Nanobody variants against a Streptomyces RapZ C-terminal domain-containing protein

The target was a RapZ C-terminal domain-containing protein from Streptomyces.

Target sequence: MASIRITSYGTGHNDAPTAPDPVVVDTTALRNPPDDPAVRARLTQLTGRHADVAAYVLATPGAHDLIDNARRSIEQRIEGGEQRIDVHVHCYGGRHRSVAIAELLAVDLSVLDDYVHIHHRHIDQPILPARTTA

Starting nanobody: QVQLVESGGALVQPGGSLRLSCAASGFTSDYYAMRWYRQAPGKEREWVAGIVIINGYTSYEDSVEGRFTISRDDARNTVYLQMNSLKPEDTAVYYCTKVEIDEEEDTLKTYWGQGTQVTVSS

Folding the sequences together gives this model.
């Protein structure tokens, strides 16, 4: 039985979690509420714990593959005998994409009969300016 | 309170079909998965199928893929397991579960139903 520790974070806060060999899940290519005028006013003020943000993020093509790939990596480590697996899920701001994907990954992993712990490192931090504008 | 009530277990001949239902009540979160597990006499409990409710994503244990289908009716808060081409090896007590994130404990919380018996025998 392994311990799986999922930490979400935002790279823009220069405060990344540390572990010797984490599974890294990069969510920065997924749809980002602050970047989309249609949803920006409503969704930016929510976090990735809100179902509307999760559904918005999951509508990105390839979002399921990101979760599936992370799950396969974790399963391979457990099969290889690892007792503790650190999983670092990031986006730029650490409030929306990485939070939503971390929560969905945790629910998906529950089938493995292993302990799953979830920590959202930057969910309460200020909303950062968008890195790219059109 | 979260409650899960399974139904539909029966005695059926090999090659037959059954549909199990799991009615859920007492939801606390939109982030959750529903799963079916089974336990045969003298064996460990095993996962069979799952669905992530927010997006309908389904997954199956290898030995049932292609024969079993998990589905949902969100209006009724009910999850189904359609079991086709049943084999004697599918004989077990089938349990419905719900898994959600416990935001106070930062971990997962799993709720279990009481189970429904499926027997595949001539």
């Amino acid at each position: 039985m392994a311990s799986i520790r999922i930490t979400s974070y935002g790279t823009g806060h220069n405060d990344a979690p540390t572990a010797p060999d984490p599974v890294v899940v990069d969510t920065t290519a997924l749809r980002n509420p602050p970047d989309d005028p249609a949803v920006r006013a409503r969704l930016t003020q929510l976090t990735g714990r809100h179902a509307d943000v999760a559904a918005y993020v999951l509508a990105t093509p390839g979002a399921h593959d990101l979760i599936d790939n992370a799950r396969r990596s974790i399963e391979q480590r457990i099969e290889g005998g690892e007792q503790r697996i650190d999983v670092h899920v990031h986006c730029y701001g650490g409030r929306h994409r990485s939070v939503a994907i971390a929560e969905l990954l945790a629910v998906d992993l529950s089938v493995l009969d292993d302990y799953v712990h979830i920590h959202h490192r930057h969910i309460d931090q200020p909303i950062l300016p968008a890195r790219t504008t059109a | 309170q979260v409650q899960l009530v399974e139904s539909g277990g029966a005695l059926v001949q090999p090659g037959g079909s059954l549909r199990l239902s799991c009615a859920a009540s007492g939801f606390t979160s939109d982030y959750y998965a529903m799963r079916w597990y089974r336990q045969a006499p003298g064996k460990e409990r095993e996962w069979v199928a799952g669905i992530v409710i927010i997006n309908g994503y389904t997954s199956y244990e290898d030995s049932v893929e292609g024969r079993f289908t998990i589905s949902r009716d969100d209006a009724r808060n009910t999850v189904y397991l359609q079991m086709n081409s049943l084999k004697p090896e599918d004989t077990a007590v089938y349990y419905c579960t719900k898994v959600e994130i416990d935001e106070e404990e930062d971990t997962l919380k799993t709720y279990w139903g009481q189970g429904t018996q499926v027997t595949v025998s001539s």

All complexes were modeled, and every binding outcome is a prediction drawn from them, not a measurement.

The first variant combined Y57R in CDR2 with L108A in CDR3 (numbering is sequential along each chain). In the starting design, the initial baseline, Tyr57 lay against target His64 and hydrogen-bonded to Asp68, while Leu108 touched target Ala106, Ser110 and Val116. The variant ranked worse. Arg57 formed a salt bridge with target Asp108 but sat near target Arg71, and Ala108 made only a backbone hydrogen bond with Val116. Repulsion between the arginines may have contributed, as may binder Asn55 losing its contacts.

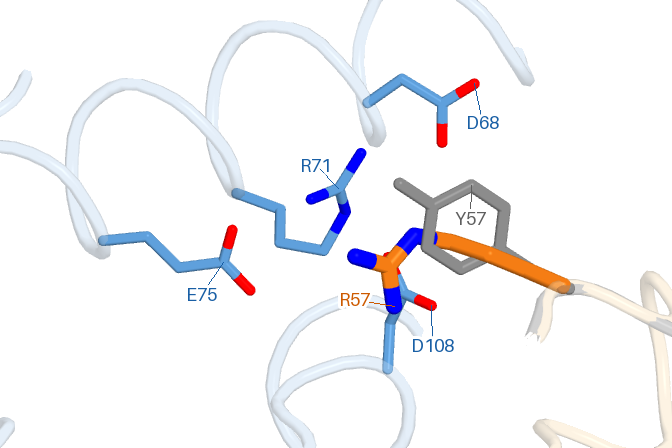
Y57R near target Asp68, Arg71 and Asp108, with the old side chain gray, the new one orange and target residues blue. Dashes in these pictures mark polar contacts in a single prediction; the description keeps to bonds found in a majority of the models.

Next came Y32N with I101D. Tyr32 in CDR1 only grazed target Val107, whereas Ile101 in CDR3 nestled among target Glu103, Val107 and Ile118. Predicted binding was weaker. Asn32 remained marginal, and Asp101 paired with target Arg49 but approached the negative Glu103. The pose shifted, costing binder Arg35 its hydrogen bonds and Trp47 its contact with target Val111. A carboxylate probably suited this partly nonpolar site poorly, though its effect was not isolated.

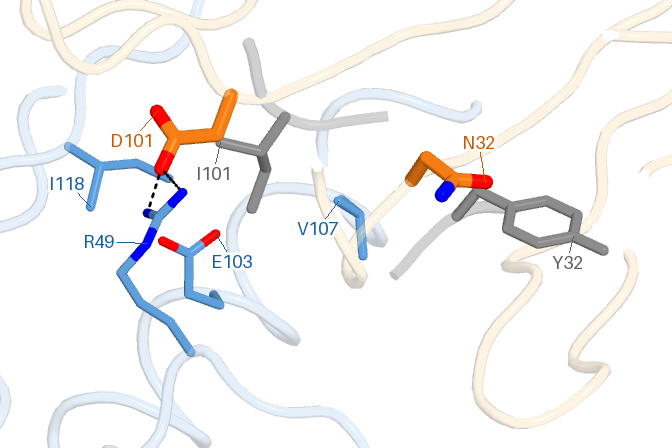
I101D and Y32N with target Arg49, Glu103, Val107 and Ile118.

Y57M and I101M replaced the tyrosine beside target His64 and Asp68 and the isoleucine against target Glu103, Val107 and Ile118. This pair ranked far worse. No reliable pose emerged, so there were no contacts to explain the result. Flexible methionines may have been poor substitutes for a hydrogen-bonding ring and a compact, branched side chain.

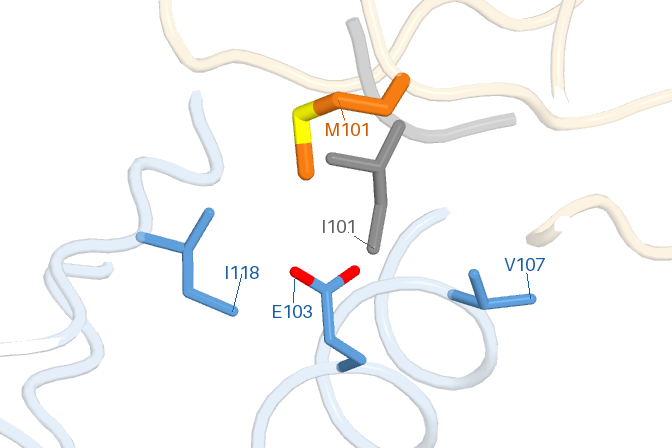
I101M with target Glu103, Val107 and Ile118.

Y31D was paired with T107Y. Tyr31 in CDR1 hydrogen-bonded to the backbone of target Gly48 and touched Arg49, Ala54, Glu103 and Leu104, while Thr107 in CDR3 bonded to the backbone of target Val116. The mutations were predicted to be severely damaging. The nanobody could not be placed with confidence. Losing the well-surrounded ring at position 31 was a plausible cause, but added bulk at 107 could also have mattered.

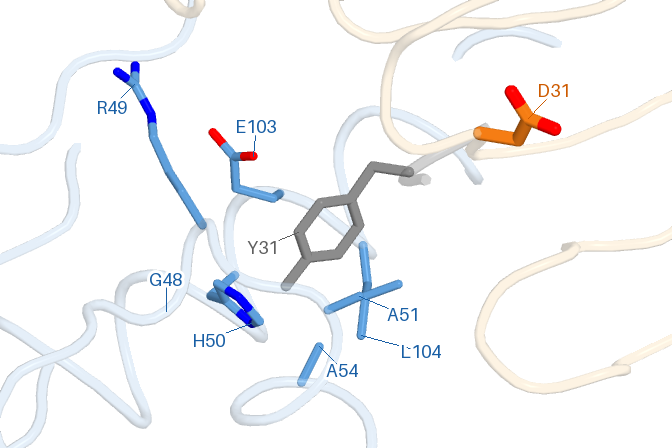
Y31D, overlaid on the baseline pose, with target Gly48, Arg49, Ala54, Glu103 and Leu104.

Another variant carried Y32F and V99Y. Tyr32 lightly brushed target Val107, and Val99 in CDR3 rested on target Ser110. Predicted binding was far weaker, and the model gave no dependable pose. Since Y32F removed only a hydroxyl, crowding by the much larger residue at 99 seemed the likelier explanation, although neither mutation was tested alone.

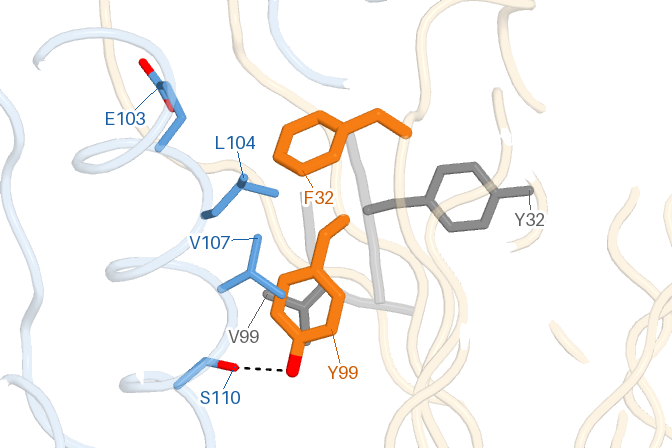
Y32F and V99Y with target Glu103, Leu104, Val107 and Ser110.

A33D changed a CDR1 alanine that scarcely reached target Val107. It ranked worse than the baseline. Asp33 packed against Val107, as did binder Val99 and Leu108, so added contact did not translate into a better rank. The cost of withdrawing a charged group from water beside a nonpolar valine may have outweighed the packing.

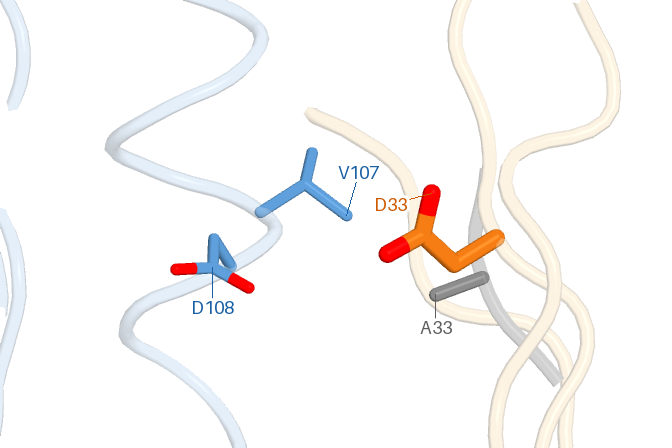
A33D with target Val107 and Asp108.

Y31S, on its own, removed the ring that lay among target Arg49, Ala54, Glu103 and Leu104 and the hydroxyl within reach of Gly48. The mutation was predicted to diminish binding. Ser31 held no consistent contact, and binder Asn55 lost its hydrogen bond to target His64. Serine was presumably too short to fill the site or present its own hydroxyl there.

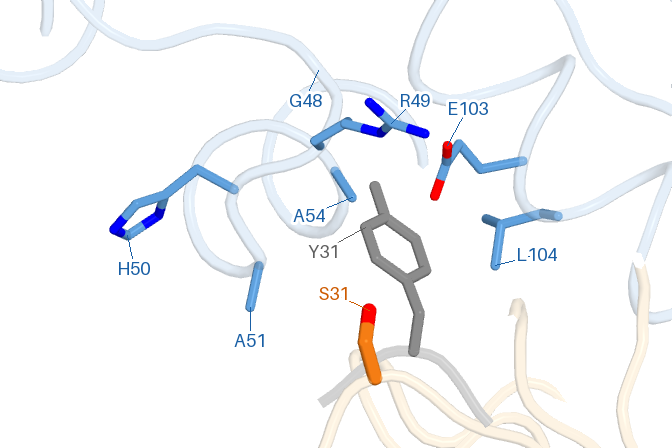
Y31S with target Gly48, Arg49, Ala54, Glu103 and Leu104.

L108A was then tried alone, shortening the leucine that touched target Ala106, Ser110 and Val116. It was predicted to be tolerated, with essentially no change in rank, and the baseline stayed. Ala108 still touched Ala106 and Val116 and added a backbone hydrogen bond with the latter, while contacts elsewhere were both gained and lost. This suggested that the leucine was dispensable and that the first variant had suffered mainly from Y57R.

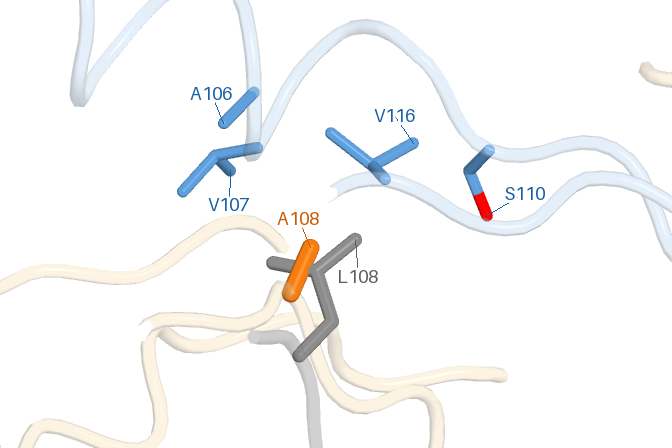
L108A with target Ala106, Val107, Ser110 and Val116.

N55I and Y57N both fell in CDR2. Asn55 touched target Leu58 and hydrogen-bonded to His64, while Tyr57 engaged target His64 and Asp68. The variant ranked better and became the baseline. Ile55 settled among target Leu58, His64, Ile67, Leu104 and Asp108, Asn57 preserved a hydrogen bond to Asp68, and binder Val52 gained contact with target Val107 and Asp108. Isoleucine probably matched this largely hydrophobic helical surface better than an amide did, but the gain could be assigned only to the pair.

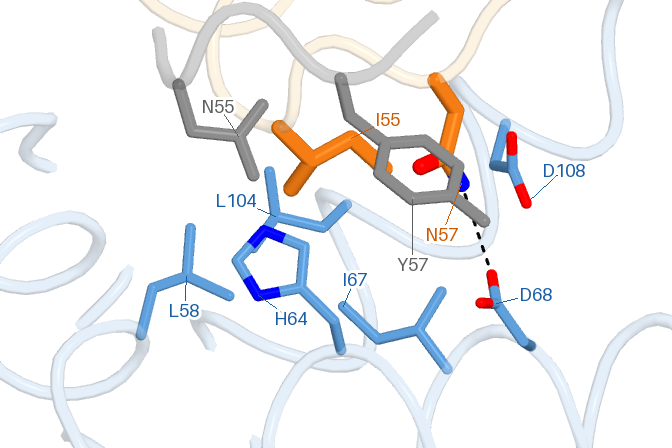
N55I and Y57N with target Leu58, His64, Ile67, Asp68, Leu104 and Asp108.

On that baseline, R35Y was combined with V99D. Arg35 hydrogen-bonded to the backbone of target Ser110 and leaned on Val111, and Val99 also touched Ser110. The combination was predicted to diminish binding sharply. Without a trustworthy pose, the cause remained open: it could have been the loss of arginine's reach, a new charge at a packed position, or both.

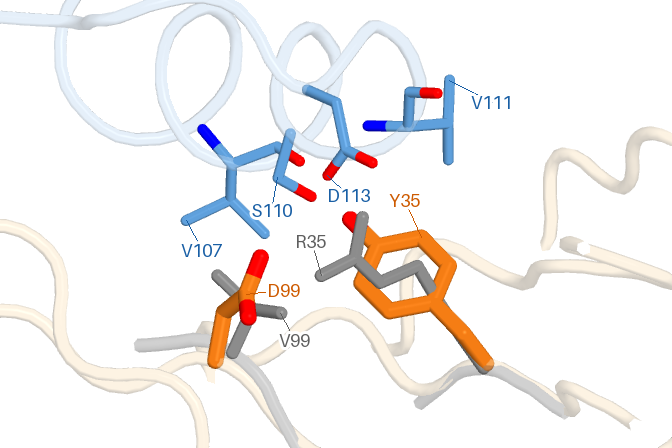
R35Y and V99D, overlaid on the baseline pose, with target Val107, Ser110, Val111 and Asp113.

V99T and D106G altered CDR3, where Val99 met target Ser110 and Asp106 lay against target His117 while pairing its backbone with Ile118. Predicted binding was stronger, and both mutations were carried forward. Thr99 only skimmed target Val107 and Ser110, and Gly106 kept the backbone hydrogen bond. Binder Trp47 regained target Val111, though Arg35, Val52 and Ile55 each gave up some contact. These changes did not clearly explain the gain, but pairing with the target strand evidently needed no side chain at 106.

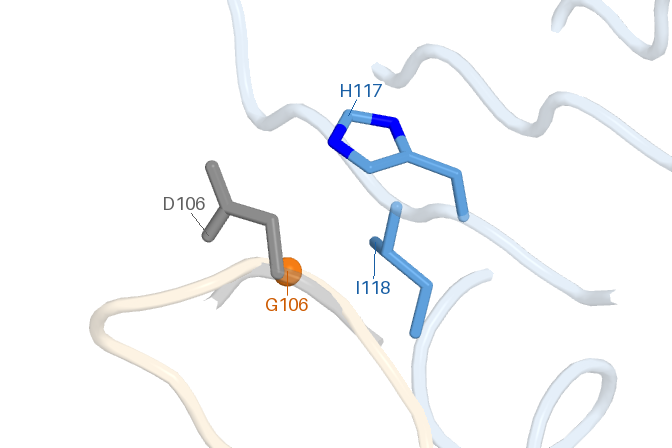
D106G with target His117 and Ile118.

D30I replaced a CDR1 aspartate that, in the current baseline, touched target Ala51 and hydrogen-bonded to its backbone. The mutation was predicted to be advantageous and joined the baseline. Ile30 packed against Ala51 without the hydrogen bond. Binder Tyr31, Val52 and Ile55 picked up target Ala100, Asp108 and Leu58, respectively, while binder Ile54 left Ala51 and Ala54. A nonpolar side chain was probably a better neighbor for alanine than a carboxylate.

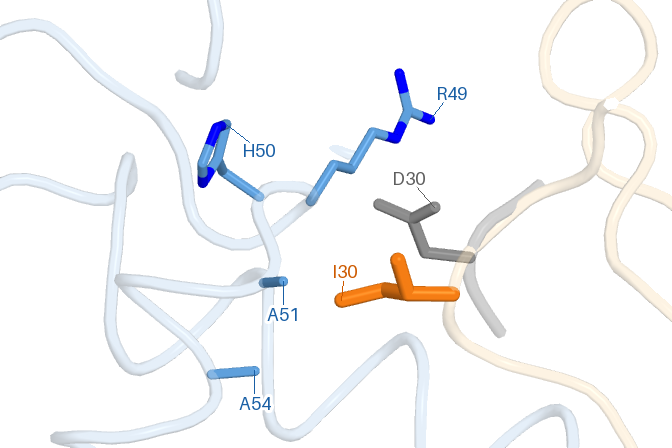
D30I with target Arg49, His50, Ala51 and Ala54.

Y31G and I101L followed. Tyr31 retained its bond to target Gly48 and its packing with Arg49, Ala54, Ala100, Glu103 and Leu104, and Ile101 touched target Glu103, Ala106, Val107 and Ile118. The variant ranked far worse. Gly31 made only a glancing contact with Val107, Leu101 kept just Glu103 and Ile118, and binder Glu105 lost its backbone hydrogen bond to target His117. Removing the ring likely hurt, as with Y31S, and leucine's different shape may have added to the loss.

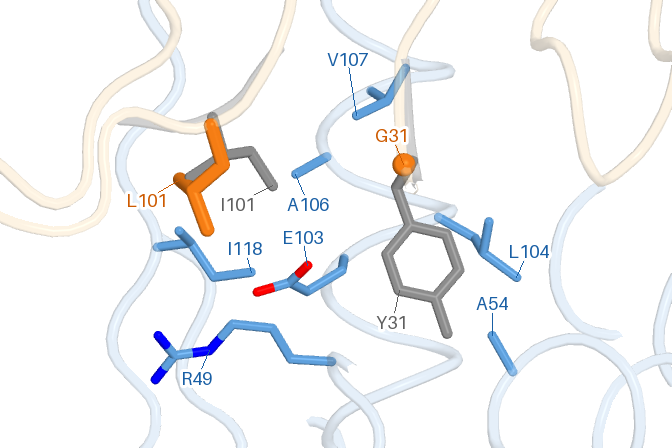
Y31G and I101L with target Arg49, Ala54, Glu103, Leu104, Ala106, Val107 and Ile118.

S29T added a methyl group to a CDR1 serine at the fringe of target Glu103. Predicted binding was about the same, and the mutation was not kept. Thr29 had no lasting contact with the target, so the position was probably too peripheral for this small change to matter.

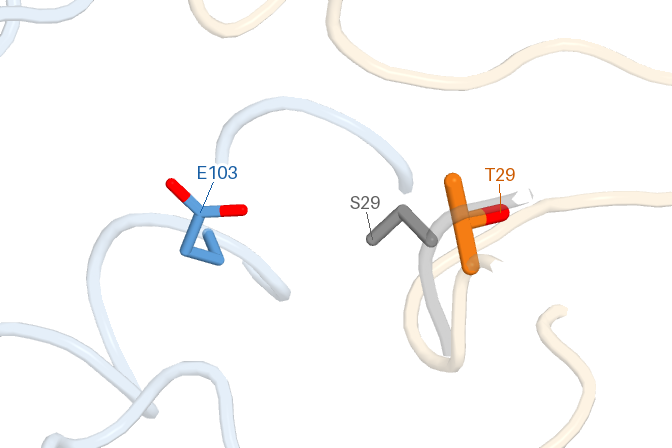
S29T with target Glu103.

T107V exchanged a hydroxyl for a methyl on the threonine that now rested against target Tyr115. It ranked about level with the baseline, which was retained. The new valine also touched Tyr115, while binder Glu105 lost its backbone bond to target His117. The similarly shaped side chains appeared to serve about equally well.

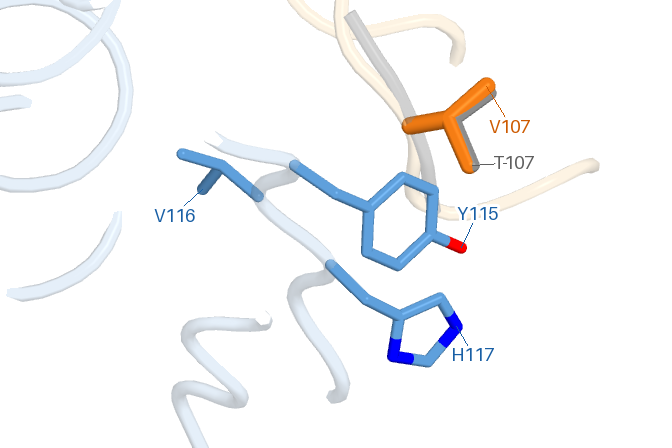
T107V with target Tyr115, Val116 and His117.

The best design overall carried D30I, N55I, Y57N, V99T and D106G. It ranked far better than the start, and its interface was modeled with confidence.

Final nanobody: QVQLVESGGALVQPGGSLRLSCAASGFTSIYYAMRWYRQAPGKEREWVAGIVIIIGNTSYEDSVEGRFTISRDDARNTVYLQMNSLKPEDTAVYYCTKTEIDEEEGTLKTYWGQGTQVTVSS

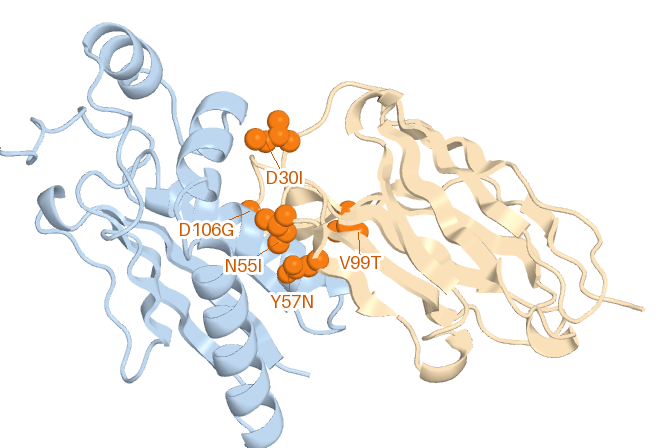
The final complex, with the target pale blue, the binder pale orange and the side chains that differ from the start as orange spheres.

Against this target, the predictions favored a large ring at binder position 31, where tyrosine bridged the target's Gly48 and Arg49 loop and the helix bearing Glu103 and Leu104. They also favored designs with branched hydrophobic residues: Ile30 on target Ala51, Ile55 among target Leu58, Ile67 and Leu104, and Ile101 between target Val107 and Ile118. Polar contacts complemented this packing, with Asn57 bonding to target Asp68 and Asp108, Arg35 to target Ser110, and binder Glu103 forming a salt bridge with target Arg49. Along the target strand, glycine sufficed for backbone pairing at binder position 106, and valine at 107 or alanine at 108 was tolerated. Position 99 fared best in designs with compact threonine or valine.

The predictions argued against shrinking Tyr31 or putting aspartate at binder position 33. With less certainty, because the mutations came in pairs, they also disfavored replacing Arg35 or Ile101, placing tyrosine or aspartate at 99, and introducing methionine at 57 or a positive charge there beside target Arg71.